Scientist: The target is a fungal N-terminal domain-containing protein from leotiomyceta, possibly a single domain of it: MDPLSITASIIAILQLTSKVIEYLGDVKDAPKERARLVTEASHINGLLLDLASHLAEGHLKELWYNTIKSLAAPNGALDQYKADLEKFQRKVVASGAGKVMHSLVWKFNKAEVDGMLSRMERLKSLILIALGMDHQ

The starting minibinder is: NKIKEKLEKYEEIEDDIADFLSKLVKLYLKRKKNPFFNQDPEFPNPPPGGDDDDDKEFYQINLLRNLERALKLLDPISKALEKELKKLIKLLLQ

This is the structural model for those sequences.
Amino acid sequence: MDPLSITASIIAILQLTSKVIEYLGDVKDAPKERARLVTEASHINGLLLDLASHLAEGHLKELWYNTIKSLAAPNGALDQYKADLEKFQRKVVASGAGKVMHSLVWKFNKAEVDGMLSRMERLKSLILIALGMDHQ
Amino acid sequence: NKIKEKLEKYEEIEDDIADFLSKLVKLYLKRKKNPFFNQDPEFPNPPPGGDDDDDKEFYQINLLRNLERALKLLDPISKALEKELKKLIKLLLQ
Repeated sequence: MDPLSITASIIAILQLTSKVIEYLGDVKDAPKERARLVTEASHINGLLLDLASHLAEGHLKELWYNTIKSLAAPNGALDQYKADLEKFQRKVVASGAGKVMHSLVWKFNKAEVDGMLSRMERLKSLILIALGMDHQ
Repeated sequence: NKIKEKLEKYEEIEDDIADFLSKLVKLYLKRKKNPFFNQDPEFPNPPPGGDDDDDKEFYQINLLRNLERALKLLDPISKALEKELKKLIKLLLQ
């Protein structure tokens, strides 16, 4: 996978994340976990933007680039995060179809939200490790 | 043909970044008026000192940082697009 293809994948995730954040804002009577999901998703967007900027500047050390390729690989951490966002989107949009387009309904139990938050923490850690490898 | 393919890919990426920037602005403006946190439209400023106030401020600051990051990302993408366009022009002038 070349740097341009990885960059495109990251930007697709950024766009999907922004849609999910917007949907989260439209959900009525959401639990307090909504605020945490939104905050963590926005933080991950920042890390992904930093990753994309590093890729775009073209000064890639082999170790850093191999780590980034592993993150972006099929079933890698980025692909798993994308799948989580798509699952969220499907559940929320399905509940809002037709008559309920003005307000979306929270469809996640606590265990599902905790699992999503845990995977988001893991992704943040993996991106930070990758970004930290490109120093000095 | 290979240069043309790269130009199309860079153009798509640049368009997607611009679209992302637009969505970030929309999210920032929406967060200011009707945030995901305890804010009543008739009482827009809840009392300070709640945990929700700290999370709201952090989120809003992070949105602004992400706007800056997205703007910074446009520069190397635009430069890469310009470089590929110059290659195409050189080939056409042969």

Colleague: All structures and outcomes here are computed predictions, untested by experiment.

Scientist: The first step is F20D+F58T. Binder F20 rests against target L14, Q15, S18 and L49, and F58 against T39. What happens?

Colleague: The variant is predicted to bind much more weakly, with no reliable placement on the target. Putting a charge among leucines is probably costly, though F58T could contribute too.

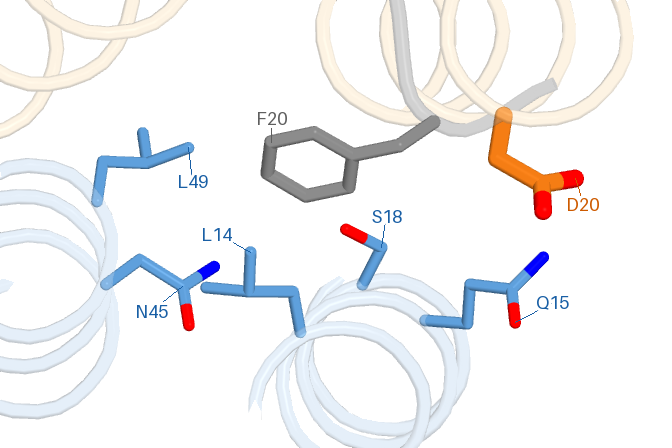
F20D on the earlier design's pose beside target L14, Q15, S18, N45 and L49, with the old side chain gray, the new one orange and target residues blue. These views use one predicted model apiece and draw its polar contacts as dashes; a bond that most other predictions lack is treated as absent in the text.

Scientist: What about F37V, in the binder's loop? F37 only grazes target A35.

Colleague: It is predicted to be harmless but no gain, so the starting design remains the current lead. V37 forms a backbone hydrogen bond with target G25, while binder N62 loses its hydrogen bonds to target S42. These changes may offset each other.

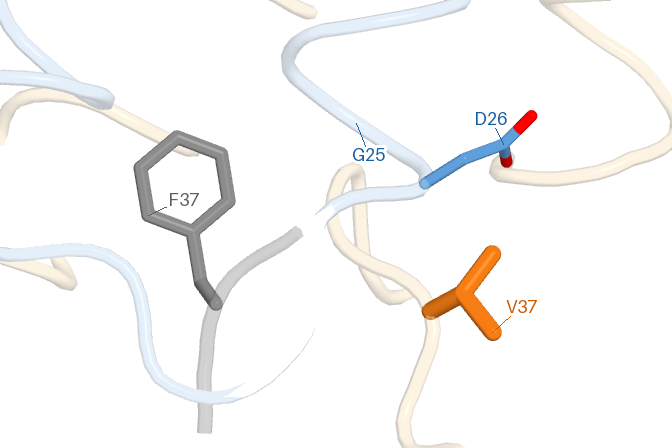
F37V near target G25 and D26, with the old binder laid onto the new pose.

Scientist: Next is L27Q+R69Y. Binder L27 lies against target S18, I21 and E22. R69 contacts target G46 and L49 and forms a salt bridge with D50.

Colleague: That is far inferior by the score, and no dependable pose emerges. One mutation makes a hydrophobic contact polar and the other removes a charge pair, so either could be responsible.

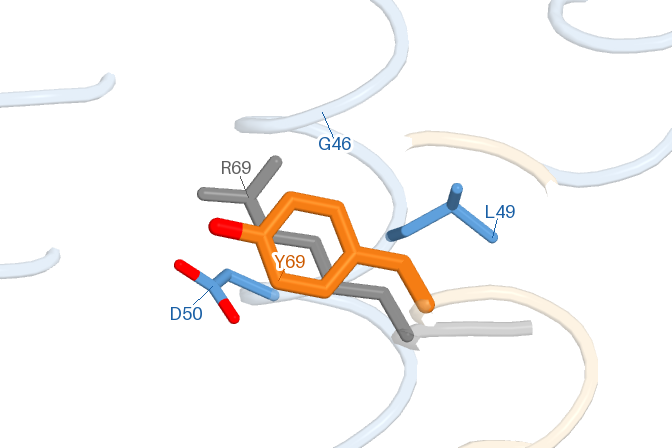
R69Y beside target G46, L49 and D50.

Scientist: And R69Y alone, replacing that partner of target D50?

Colleague: It is predicted to be very harmful by itself, again without a trustworthy pose. Tyrosine cannot supply the positive charge, and its rigid ring may fit poorly against the target helix.

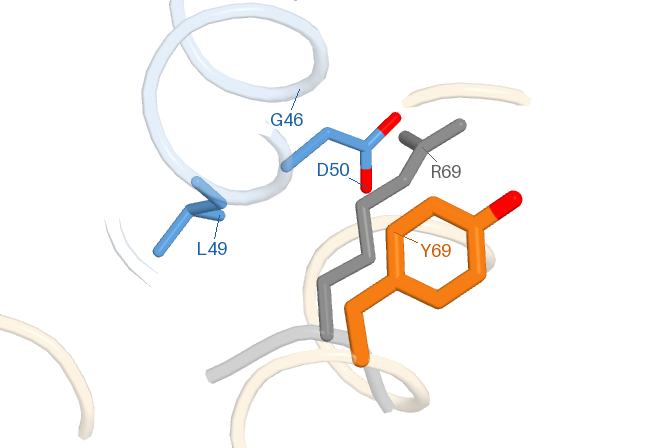
R69Y on the earlier design's pose, near target G46, L49 and D50.

Scientist: How does K9R+L27N fare? Binder K9 touches target L4 and hydrogen-bonds to S5, and L27 covers the patch around target I21.

Colleague: Predicted binding is far weaker, and the pose is uncertain. K9R keeps its charge, so I suspect the short, polar N27, but neither mutation is tried alone.

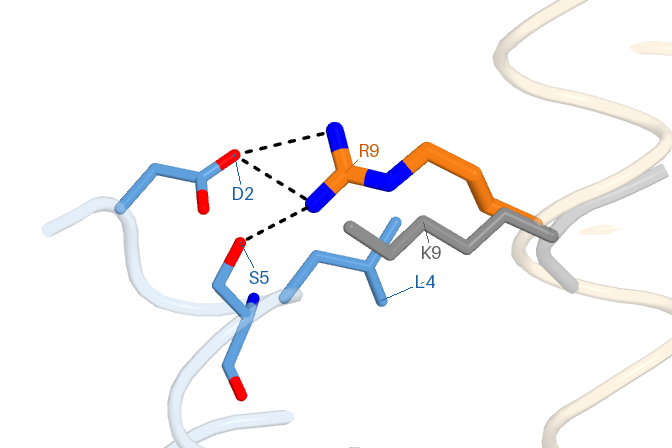
K9R near target D2, L4 and S5.

Scientist: Consider D16E+N66D. Binder D16 leans on target Q15. N66 hydrogen-bonds to the side chain and backbone of target S42 and touches L49.

Colleague: The pair is predicted to be very harmful, leaving no credible pose. Aspartate lacks the amide that lets asparagine donate a hydrogen bond to a backbone carbonyl, which may explain it. D16E could share the blame.

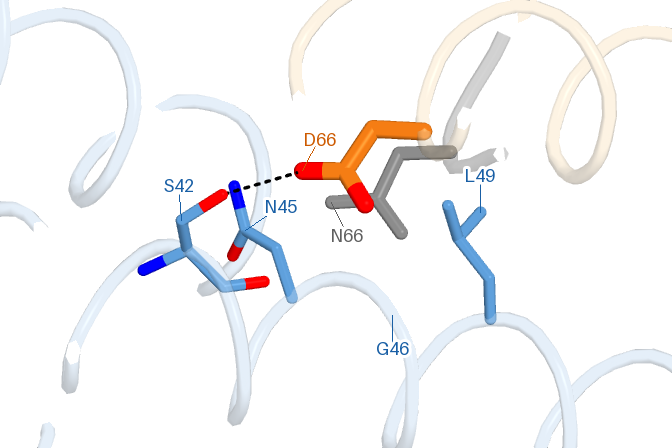
N66D beside target S42, N45, G46 and L49.

Scientist: What about K23A+L63Y? Binder K23 rests on target S18, while L63 just brushes S42.

Colleague: By the score it is far inferior, with no settled placement. Alanine may leave a gap, or tyrosine may crowd the area around target S42.

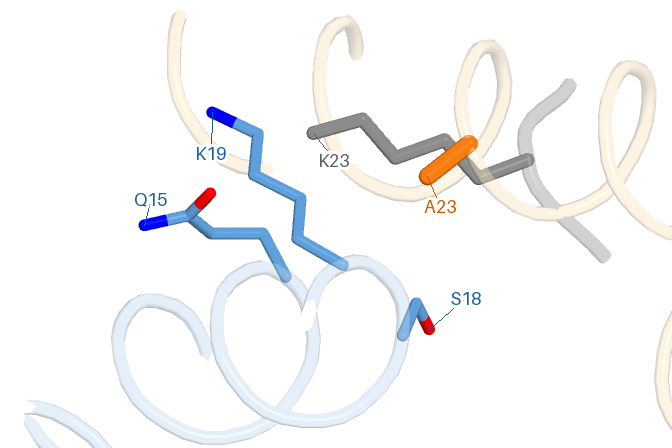
K23A near target Q15, S18 and K19.

Scientist: Now I13W. The binder's isoleucine sits against target L4 and A8.

Colleague: This mutation is predicted to weaken binding greatly, and the binder finds no convincing pose. Tryptophan is hydrophobic too, but probably too bulky where the helices meet closely.

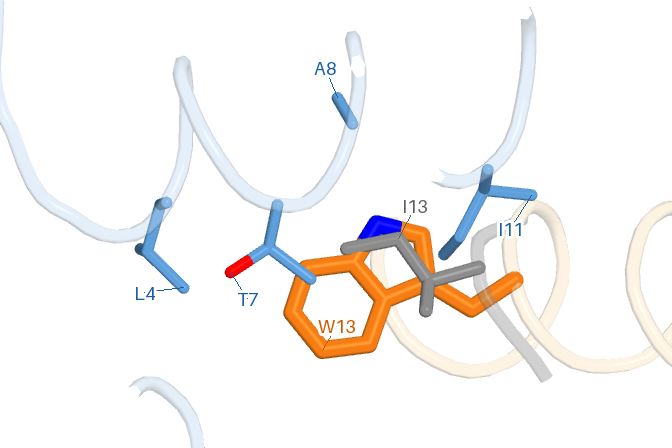
I13W beside target L4, T7, A8 and I11.

Scientist: Then comes E5Y+R69K. Binder E5 has no consistent target contact, and R69 pairs with target D50.

Colleague: The variant is predicted to bind more tightly and becomes the current lead. K69 keeps the salt bridge and the contact with target L49, and adds a hydrogen bond to the G46 backbone. Y5 hydrogen-bonds to target S5, as binder K9 stops doing so. Lysine plausibly suits this spot by keeping the charge on a slimmer side chain, but the credit cannot be divided between the mutations.

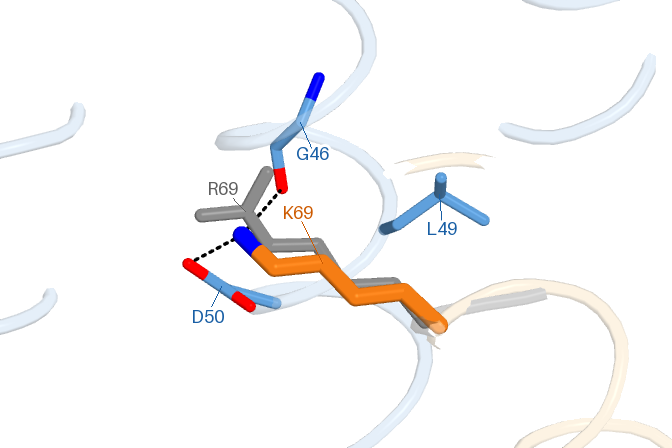
R69K beside target G46, L49 and D50.

Scientist: From that design, what does F37D+N62L do? Binder F37 now rests on target A35, and N62 hydrogen-bonds to S42.

Colleague: It is predicted to bind much more weakly. D37 makes no lasting contact, and L62 touches target S42 and H43 without hydrogen bonding. Binder K26 also loses its salt bridge to target E22. The N62 bonds vanished with F37V at no net cost, so their loss alone may not explain this.

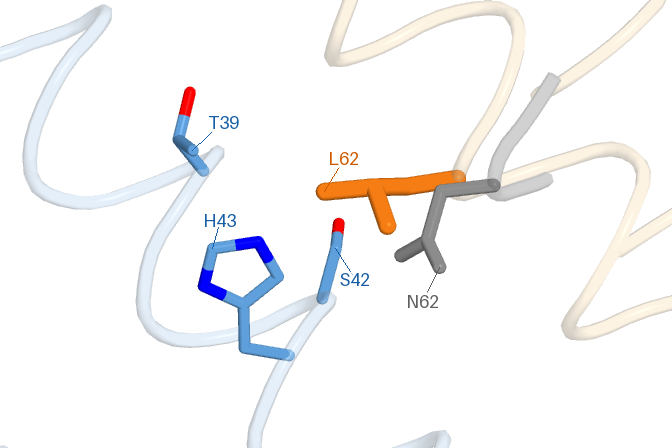
N62L near target T39, S42 and H43.

Scientist: Next, D16Y+A70F. Binder D16 contacts target Q15, and A70 scarcely reaches L49.

Colleague: That comes out far inferior by the score, with no reliable pose. Both mutations put large rings in place of small side chains, so crowding at either site is plausible.

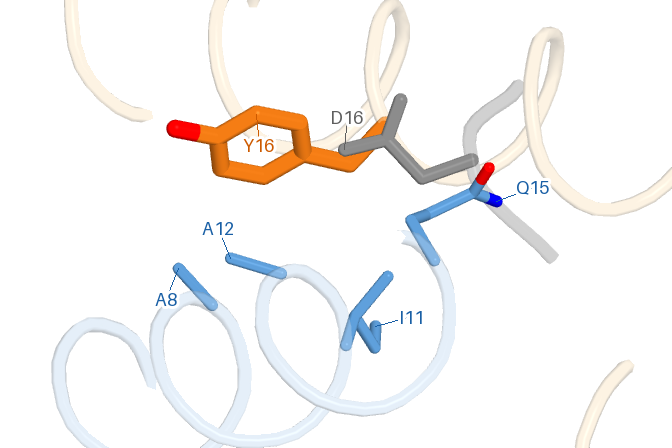
D16Y near target A8, I11, A12 and Q15.

Scientist: What about P76I, in the binder's second helix? The proline touches target A56.

Colleague: It is predicted to be helpful and joins E5Y+R69K in the current lead. I76 keeps the contact with target A56 and extends to S53 and E57. It probably covers more surface, and replacing proline may also steady the helix.

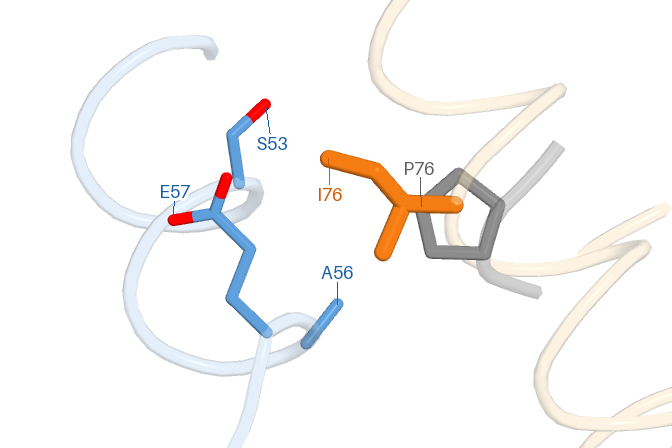
P76I beside target S53, A56 and E57.

Scientist: And L27I+L91D? In the current lead, binder L27 contacts target I21, while L91 has no regular contact.

Colleague: Predicted binding is about the same, so neither is kept. I27 lies against target S18 and E22, and D91 stays out of the interface. Binder R31 gains a salt bridge to target D26 as the loop gives up some contacts. Unlike the polar replacements, isoleucine preserves the hydrophobic character at 27, which may be why it is tolerated.

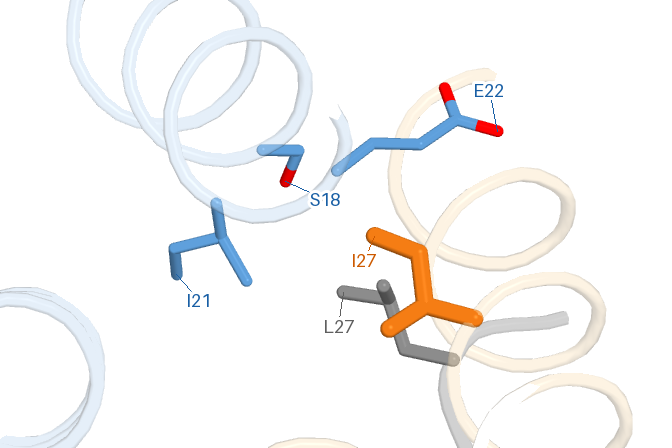
L27I near target S18, I21 and E22.

Scientist: How about F20S+I76A? Binder F20 covers target L14, S18 and L49, and I76 spans S53, A56 and E57.

Colleague: Together they are predicted to be very harmful. S20 hardly reaches target Q15, and A76 only skims A56. Shrinking both side chains probably strips away hydrophobic packing, though their separate costs are unknown.

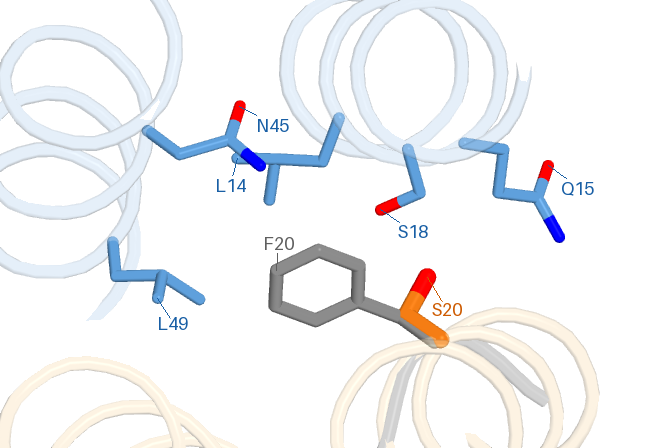
F20S beside target L14, Q15, S18, N45 and L49.

Scientist: Take I13P+F37M. Binder I13 now sits against target T7 and A8, and F37 against A35.

Colleague: The result is inferior by the score and is set aside. P13 makes only glancing contact with target I11, and M37 has no stable partner. Proline may distort the first helix as well as lose packing, but M37 could also matter.

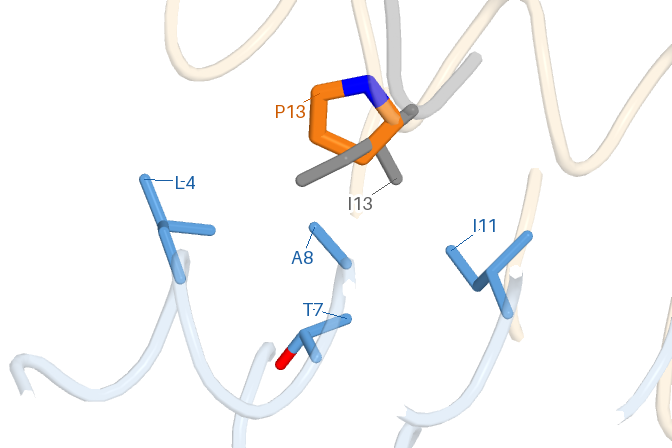
I13P near target L4, T7, A8 and I11.

Scientist: What does K23V do, where the binder's lysine rests on target S18?

Colleague: It is predicted to make little difference and is not carried forward. V23 still touches target S18, suggesting that this contact needs some carbon bulk but no positive charge.

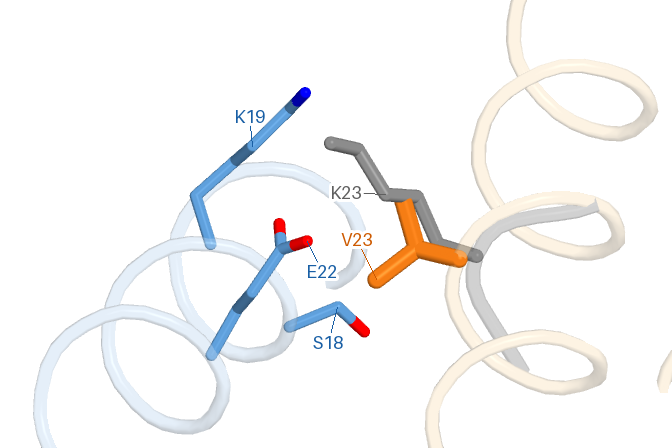
K23V beside target S18, K19 and E22.

Scientist: Which design is best overall?

Colleague: The one with E5Y+R69K+P76I. It is far superior to the start by the score, and its interface is modelled with confidence: NKIKYKLEKYEEIEDDIADFLSKLVKLYLKRKKNPFFNQDPEFPNPPPGGDDDDDKEFYQINLLRNLEKALKLLDIISKALEKELKKLIKLLLQ

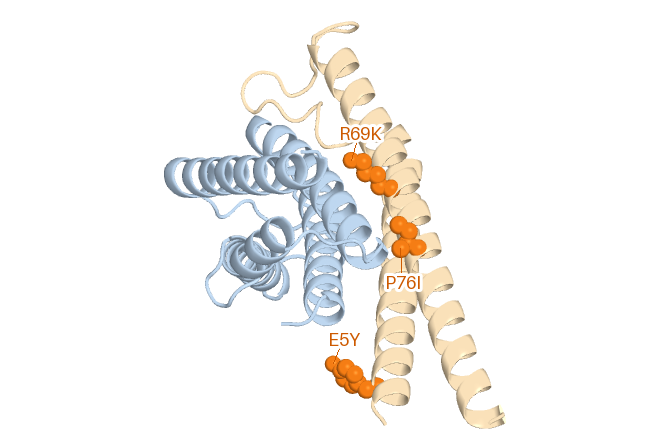
The final complex, with the target pale blue, the binder pale orange and the side chains that differ from the start as orange spheres.

Scientist: So what does this target want from a binder?

Colleague: The predictions favor well-fitted hydrophobic side chains along the binder's first helix: isoleucine at 13 against target T7 and A8, phenylalanine at 20 against L14 and L49, and leucine or isoleucine at 27 near I21. In the loop, binder F36 lies across target I21, L24 and V38, although it is never varied.

On the second helix, they favor a positive charge at binder 69 facing target D50, and isoleucine at 76 over target A56. The best design also keeps binder N62 and N66 hydrogen-bonded to target S42. Binder Y5 is less certain, since its hydrogen bond does not persist in the final model. Binder 23 and 37 each tolerate valine.

The clearest things to avoid are tryptophan at binder 13 and tyrosine at 69, each predicted to be very harmful alone. Paired mutations also argue, less firmly, against small or polar residues at 20 and 27, proline at 13, aspartate at 66, alanine at 76, and large rings at 16, 63 or 70.